# Side-chain replacements in a minibinder against an Enterococcus tetratricopeptide repeat protein

Target, a tetratricopeptide repeat protein from Enterococcus (possibly a single domain): MDKYLLNSTYIPLLISAKSCLEKRDFYLANKKILSAIHACFDRPEAYNLLGICYELQGKRKEAIKYFRISYFYDQSFVPASVNLQRIIENINKEIDFGI

Starting binder: MSPSQREFFRRFRRFAEAQIPFLFDGSEEEVEELLEVLDENSERFLEALEKLLSGSPDPIFREIIAGIAEEFREALRR

The two are predicted to dock like this:
């Protein structure tokens, strides 16, 4: 992993995407998330945000899919496990953005 | 094959193995074909990616694959 790409591109896109999701700007959030995946396609954080993006749109099957993908890349990435458990078991807990 | 191309293929193989069970209802054969050509011929690899891209029912997956293809093309130009 290129450390400059991670710090100069990937992480800023995640932060921006989280802000978009908090404002319910799903179109812009999606664009930011896909750009992050383009920069680093094998990290868990962007897929967790994509799962959240689908969940907030009421697209439960898609959300579960992307939370599982996030978990696959890093089983120690707790936010994906929290979100997956929360959505599957209908637990009333806060969304874990993981950033 | 250069060291950076070899590293790209390791990352991509892991991605392909991770995504297929969760993203596709079908096209497992197309992805297996892609994995078979993965480190042998860069033009065949790009062709297999475009075939996968054109056959995918998931618009988000298509964007992800398109981005990976562009990253690979960029790596070839270096």
């Amino acid at each position: 992993m290129d450390k400059y790409l991670l710090n100069s591109t990937y992480i800023p896109l995640l932060i921006s995407a989280k802000s978009c999701l908090e404002k319910r700007d799903f179109y812009l959030a999606n664009k930011k998330i896909l750009s992050a995946i383009h920069a680093c396609f094998d990290r868990p954080e962007a897929y967790n945000l994509l799962g959240i993006c689908y969940e907030l749109q009421g697209k439960r099957k898609e959300a579960i899919k992307y939370f599982r993908i996030s978990y696959f890349y890093d089983q120690s990435f707790v936010p994906a496990s929290v979100n997956l458990q929360r959505i599957i078991e209908n637990i009333n807990k806060e969304i874990d953005f993981g950033i | 094959m250069s060291p950076s191309q070899r590293e790209f293929f390791r990352r991509f193989r892991r991605f392909a193995e991770a995504q297929i069970p969760f993203l596709f209802d079908g096209s497992e054969e197309e992805v297996e074909e892609l994995l078979e050509v993965l480190d042998e011929n860069s033009e065949r690899f790009l062709e297999a990616l475009e075939k996968l891209l054109s056959g995918s029912p998931d618009p988000i997956f298509r964007e992800i694959i398109a981005g990976i293809a562009e990253e690979f093309r960029e790596a070839l130009r270096r």

All structures and outcomes here are computed, so each verdict rests on a modelled interface and none on an experiment.

## Arginine 14 to leucine and isoleucine 68 to leucine

The first mutant places leucines in the binder's first and fourth helices. Its parent, the starting design, cannot be placed reliably on the target, so the contacts of Arg14 and Ile68 are unknown. Should the binder carry both replacements, its predicted affinity will fall. The mutant's placement is equally uncertain, leaving the decline unexplained, and the parent is retained.

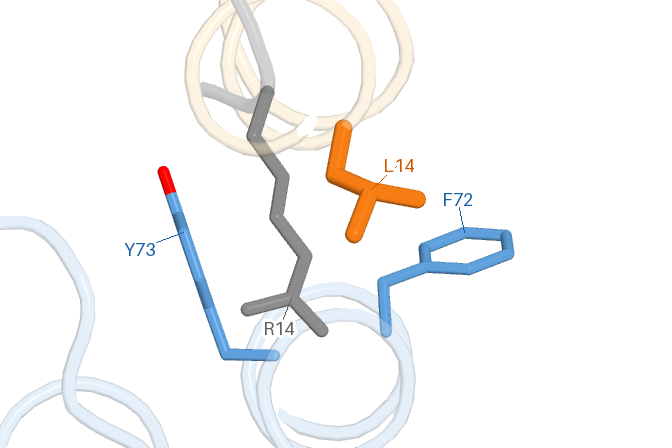
Arginine 14 to leucine near target Phe72 and Tyr73, with the old side chain gray, the new one orange and target residues blue. Each close-up shows one of several predicted models, with close polar atoms joined by dashes; the text follows the consensus of the predictions, so the two can differ.

## Phenylalanine 22 to isoleucine and leucine 23 to phenylalanine

These replacements move an aromatic ring one position along the binder's first helix, where neither old residue has dependable contacts. The predicted affinity improves on the parent's. A defined complex emerges, with Ile22 against target Lys65 and Ile69, and Phe23 against target Tyr66 and Ile69. The pair probably fits this largely nonpolar patch better, although their contributions cannot be separated. This mutant becomes the parent.

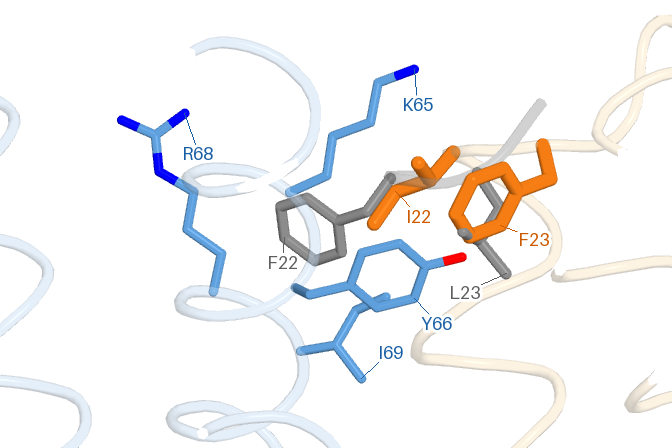
Phenylalanine 22 to isoleucine and leucine 23 to phenylalanine, with target Lys65, Tyr66, Arg68 and Ile69.

## Alanine 18 to isoleucine

Binder Ala18, in the first helix, rests on target Phe72. Upon its replacement with isoleucine, the complex is predicted to form more readily. Ile18 reaches target Tyr73 as well, and covering both rings apparently outweighs the loss of a backbone hydrogen bond from binder Glu63 to target His38. Ile18 is carried forward.

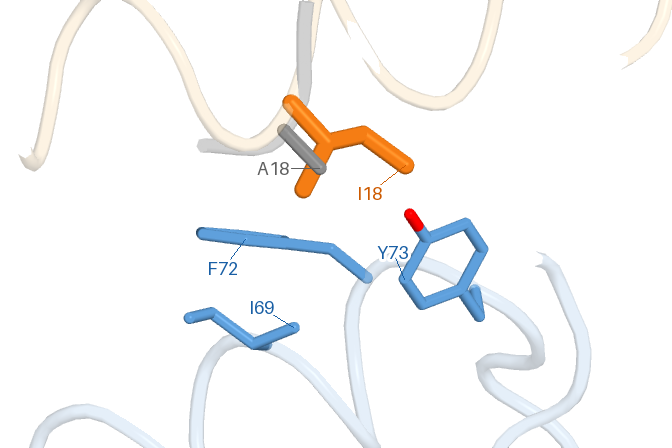
Alanine 18 to isoleucine, with target Ile69, Phe72 and Tyr73.

## Arginine 11 to tyrosine and isoleucine 22 to tryptophan

Binder Arg11 lies against target Phe41 and forms a salt bridge with target Asp42, while binder Ile22 meets target Lys65 and Ile69. It would seem that aromatic residues at both positions leave the predicted affinity far lower. The model no longer settles on a complex. Loss of the charge pair or crowding by tryptophan could be responsible, and the parent stands.

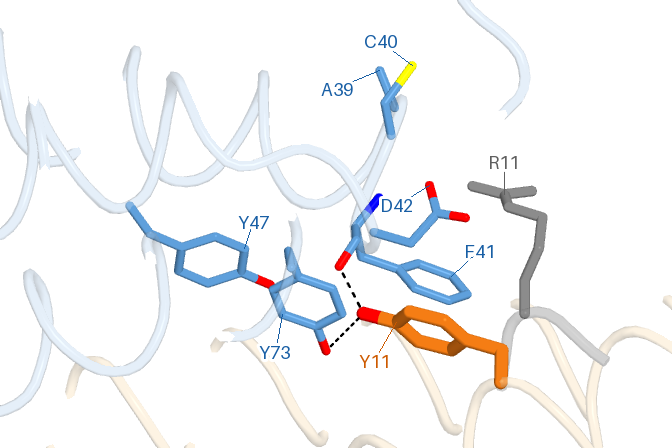
Arginine 11 to tyrosine, with target residues including Phe41 and Asp42.

## Arginine 14 to leucine and glutamine 19 to asparagine

Binder Arg14 lies along target Tyr73 and hydrogen-bonds to its backbone. Binder Gln19 hydrogen-bonds to target Tyr47 and Tyr73 and touches target Ile69. Where both replacements are made, the modelled affinity drops sharply. Leu14 still touches Tyr73 but cannot supply the side-chain hydrogen bond, and the shorter Asn19 only grazes Ile69 and Tyr73. Losing these bonds with little nonpolar contact in return is a plausible cause. Neither replacement is kept.

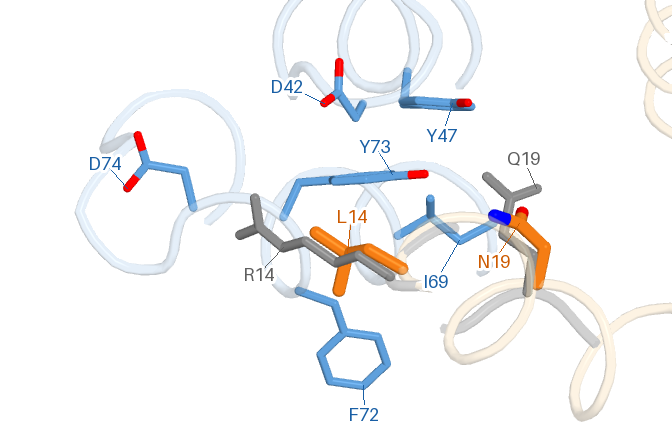
Glutamine 19 to asparagine and arginine 14 to leucine, with target residues including Tyr47, Ile69 and Tyr73.

## Phenylalanine 12 to tyrosine and arginine 14 to glutamate

Binder Phe12 contacts target Phe41, and binder Arg14 holds the backbone of target Tyr73. Applied to the parent, the added hydroxyl and the charge reversal strongly disfavor predicted binding. No reliable complex remains. Glutamate cannot donate arginine's hydrogen bond and might be repelled by the nearby target Asp74, but the tyrosine may also contribute. The parent is unchanged.

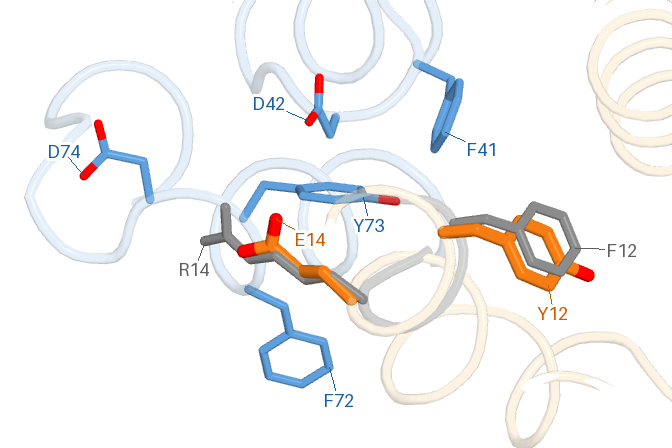
Arginine 14 to glutamate and phenylalanine 12 to tyrosine, with target residues including Phe41, Tyr73 and Asp74.

## Phenylalanine 15 to methionine and glycine 67 to threonine

Binder Phe15 sits against target Phe41, while Gly67, in the binder's fourth helix, hardly reaches target His38. Should the binder carry methionine and threonine here, its predicted affinity will fall steeply. Yet Met15 touches target Phe41 and Tyr73, Thr67 meets His38, and binder Asp58 gains a hydrogen bond to target Tyr66. Binder Ile60 shifts from target Leu34 to Leu50. These contacts do not explain the decline, though a flexible methionine may substitute poorly for a ring. The mutant is set aside.

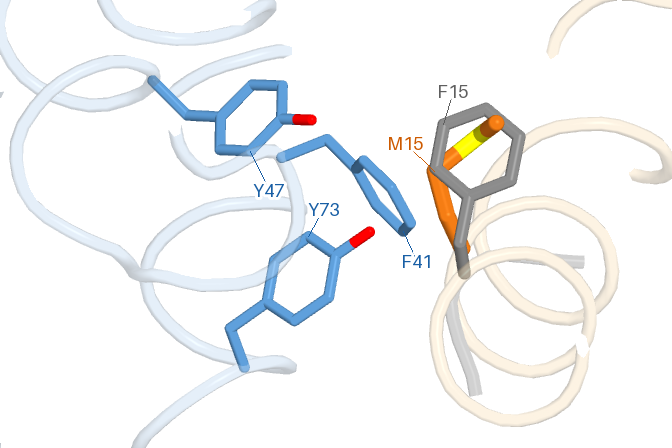
Phenylalanine 15 to methionine, with target Phe41, Tyr47 and Tyr73.

## Glycine 67 to isoleucine

This mutant alters only binder Gly67, at the edge of target His38. The predicted affinity declines from the parent's. Ile67 rests on His38, while binder Ile18 gains target Ile69 and binder Glu71 gains target Phe41. The added contacts offer no clear reason for the result, and the parent keeps its glycine.

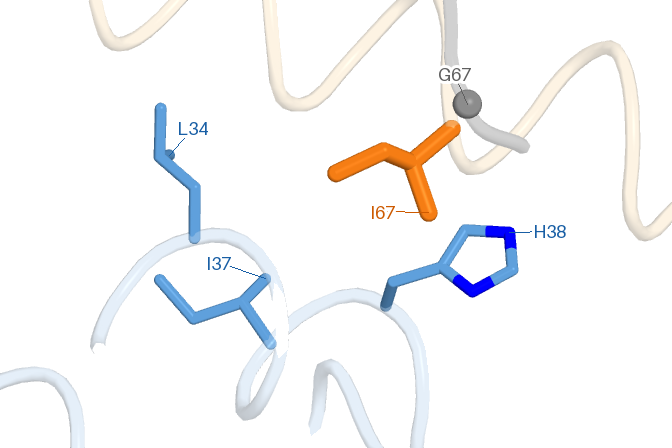
Glycine 67 to isoleucine, with target Leu34, Ile37 and His38.

## Glutamine 19 to valine and glutamate 74 to lysine

Binder Gln19 hydrogen-bonds to target Tyr47 and Tyr73 and touches target Ile69, whereas binder Glu74, in the fourth helix, has no persistent partner. Upon both replacements, the modelled complex forms more readily. Val19 retains only Ile69, but binder Ile18 now also reaches that residue, and binder Ile22 extends to target Arg68 and Phe72. The glutamine's hydrogen bonds thus appear dispensable when the helix gains nonpolar contact. Lys74 stays clear of the target, although an effect of its charge cannot be excluded. Both replacements enter the parent.

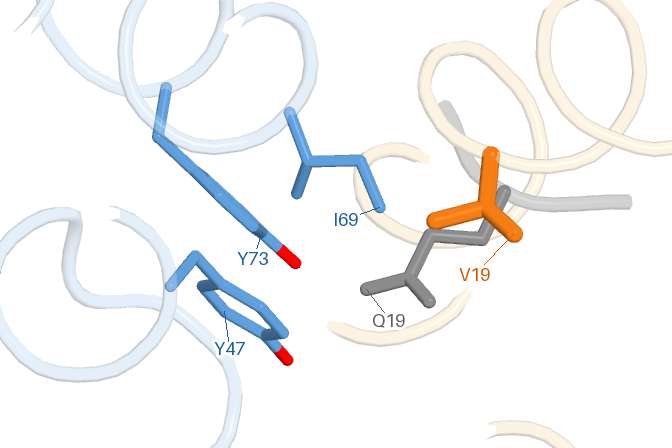
Glutamine 19 to valine, with target Tyr47, Ile69 and Tyr73.

## Phenylalanine 12 to tyrosine and phenylalanine 23 to leucine

Binder Phe12 now only brushes target Phe41, while binder Phe23 spans target Lys65, Tyr66 and Ile69. It would seem that this pair of replacements leaves the computed affinity much lower. Tyr12 has no lasting contact, and Leu23 loses Lys65. Hydrogen bonds also disappear from binder Arg14 to target Tyr73 and from binder Asp58 to target Tyr54 and Tyr66, suggesting that the whole binder sits less well. The parent is retained.

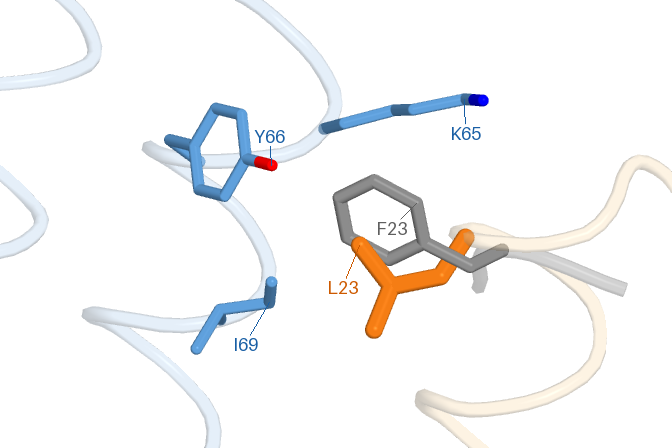
Phenylalanine 23 to leucine, with target Lys65, Tyr66 and Ile69.

## Aspartate 58 to glutamate and isoleucine 68 to lysine

Asp58, in a binder loop, hydrogen-bonds to target Tyr54 and Tyr66, and binder Ile68 lies against target Phe41. Where the acid is lengthened and the isoleucine replaced, the predicted affinity falls a long way. Glu58 bonds only to Tyr66, and the nearby binder Ile60 loses target Asn30, Leu50 and Tyr54. Lys68 still touches Phe41 but brings a charge to a nonpolar site. Either a displaced loop or that charge could account for the loss, and neither replacement is kept.

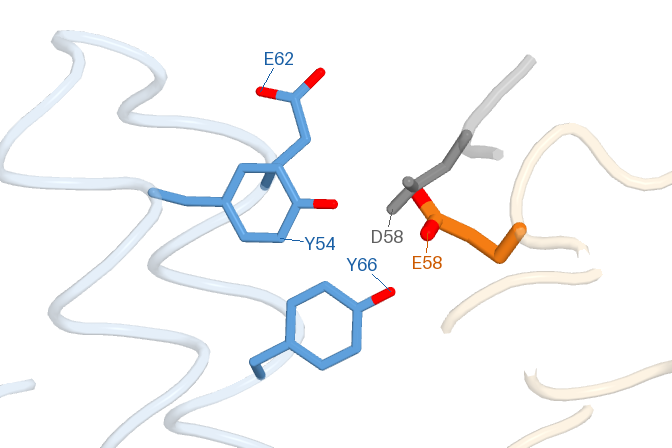
Aspartate 58 to glutamate, with target Tyr54, Glu62 and Tyr66.

## Phenylalanine 15 to tryptophan and glutamate 71 to alanine

Binder Phe15 contacts target Phe41, and binder Glu71, in the fourth helix, skims target His38 and Phe41. Applied to the parent, these replacements are roughly neutral for predicted binding. Trp15 keeps Phe41, reaches target Tyr73 and hydrogen-bonds to target Tyr47, while Ala71 loses touch with the target. The larger ring seems to be accommodated, though opposing effects may cancel. The parent stays as it is.

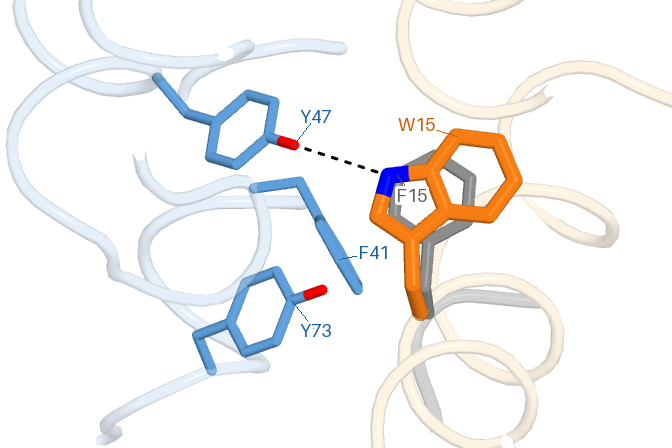
Phenylalanine 15 to tryptophan, with target Phe41, Tyr47 and Tyr73.

## Glycine 67 to isoleucine and glutamate 71 to arginine

Binder Gly67 and Glu71, a helical turn apart, make only marginal contact with target His38 and, for Glu71, target Phe41. Should the binder carry both replacements, its predicted affinity will rise. Ile67 covers target Leu34 and His38, while Arg71 hydrogen-bonds to the His38 backbone and lies against Phe41. Binder Phe12 takes over from Phe8 at Phe41, and binder Ile64 moves from Leu34 to target Tyr66. Since Ile67 alone was unfavorable, Arg71 may supply an anchor it needs, but this parent also differs at positions 19 and 74. Both replacements are carried forward.

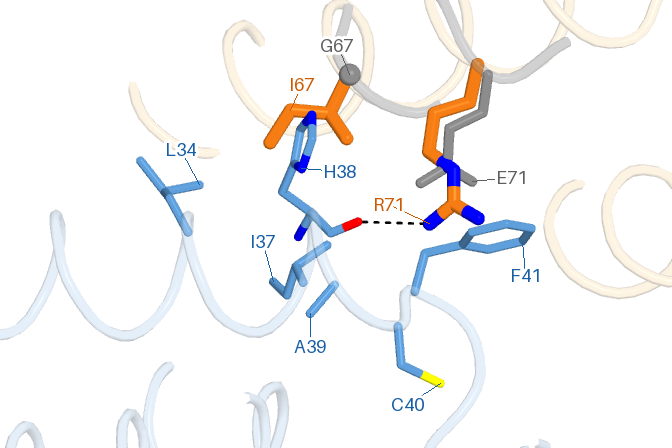
Glutamate 71 to arginine and glycine 67 to isoleucine, with target residues including Leu34, His38 and Phe41.

## Isoleucine 22 to valine and phenylalanine 23 to leucine

Binder Ile22 and Phe23 together cover target Lys65, Tyr66, Arg68, Ile69 and Phe72. With both made smaller, the predicted affinity declines greatly from the parent's. Val22 loses Arg68, whereas Leu23 keeps the same partners, presumably over less surface. Both mutants that restore Leu23 fare badly, which points to the value of the ring without isolating it. The parent stands.

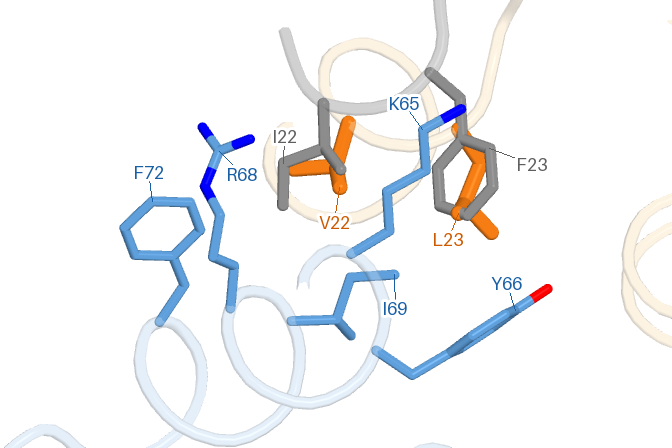
Isoleucine 22 to valine and phenylalanine 23 to leucine, with target Lys65, Tyr66, Arg68, Ile69 and Phe72.

## Arginine 11 to histidine and glutamate 63 to threonine

Binder Arg11 pairs with target Asp42 and lies on target Phe41, while binder Glu63 rests on target Leu34. Upon both replacements, the complex is expected to form far less readily. His11 touches Phe41 and Asp42 without a salt bridge, and binder Phe12 loses Phe41. Thr63 still meets Leu34, and binder Arg71 gains a hydrogen bond to the backbone of target Ala39. The missing charge pair is a likely cause, although threonine may also weaken the helix. The mutant is set aside.

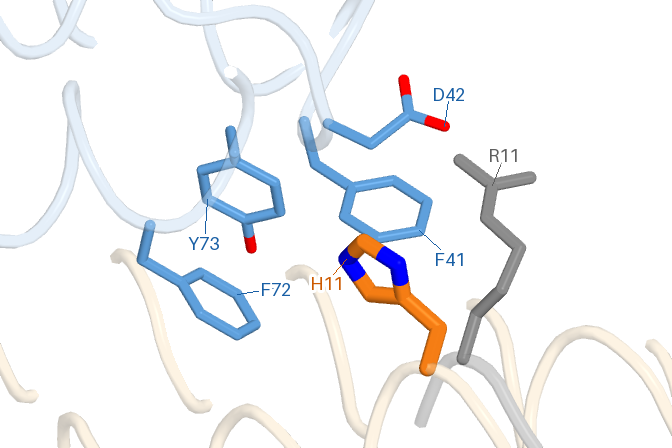
Arginine 11 to histidine, with the old binder laid onto the new pose, beside target Phe41, Asp42, Phe72 and Tyr73.

## Arginine 11 to leucine and arginine 14 to isoleucine

These binder arginines hold target Asp42 and the backbone of target Tyr73, respectively. It would seem that making both nonpolar leaves the predicted affinity far lower. Leu11 touches target Phe41 and Asp42 but cannot pair with the charge, Ile14 has no lasting contact, and binder Phe8 replaces Phe12 at Phe41. Nonpolar contact probably cannot stand in for these polar anchors, and the parent is retained.

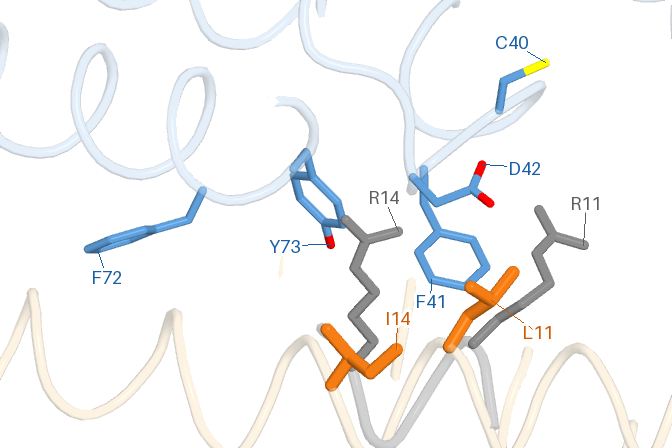
Arginine 11 to leucine and arginine 14 to isoleucine, with target residues including Phe41, Asp42 and Tyr73.

## The resulting design and the target's preferences

The best design carries Ile18, Val19, Ile22, Phe23, Ile67, Arg71 and Lys74. It has a confidently modelled interface and is predicted to bind far better than the starting binder.

Final binder: MSPSQREFFRRFRRFAEIVIPIFFDGSEEEVEELLEVLDENSERFLEALEKLLSGSPDPIFREIIAIIAERFRKALRR

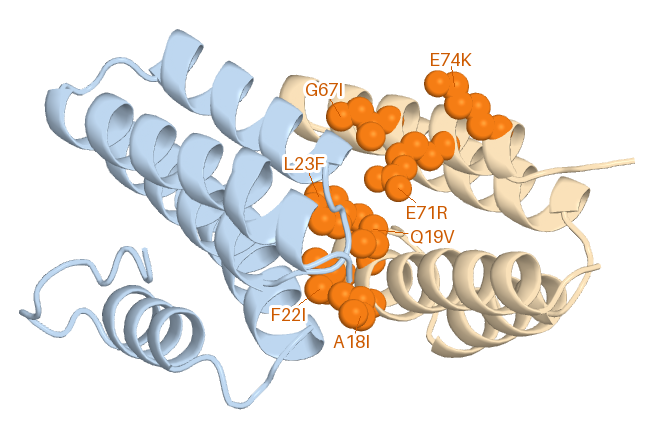
The final complex, with the target pale blue, the binder pale orange and side chains that differ from the start shown as orange spheres.

The predictions favor nonpolar coverage of the target helix running from Lys65 to Tyr73, with branched side chains at binder positions 18, 19 and 22 and phenylalanine at 23. Only the benefit of Ile18 is shown in isolation. Target Phe41 is a second focus, surrounded by binder Phe12, Phe15 and Ile68, and tryptophan appears tolerable at 15. Binder Ile60, Ile64 and Ile67 extend the nonpolar contact across target Leu34, Ile37, His38, Leu50 and Tyr66, with Ile67 favored only in the design that also has Arg71.

The favored polar anchors are binder Arg11 for target Asp42, Arg14 and Arg71 for the target backbone at Tyr73 and His38, and Asp58 for target Tyr54 and Tyr66. Although the evidence comes from paired replacements, the predictions argue against removing Arg11 or Arg14, shrinking positions 22 and 23, lengthening Asp58, or placing tyrosine at 12, methionine at 15 or lysine at 68. They also caution against adding bulk merely to gain contact, since several mutants touch more of the target without better predicted binding.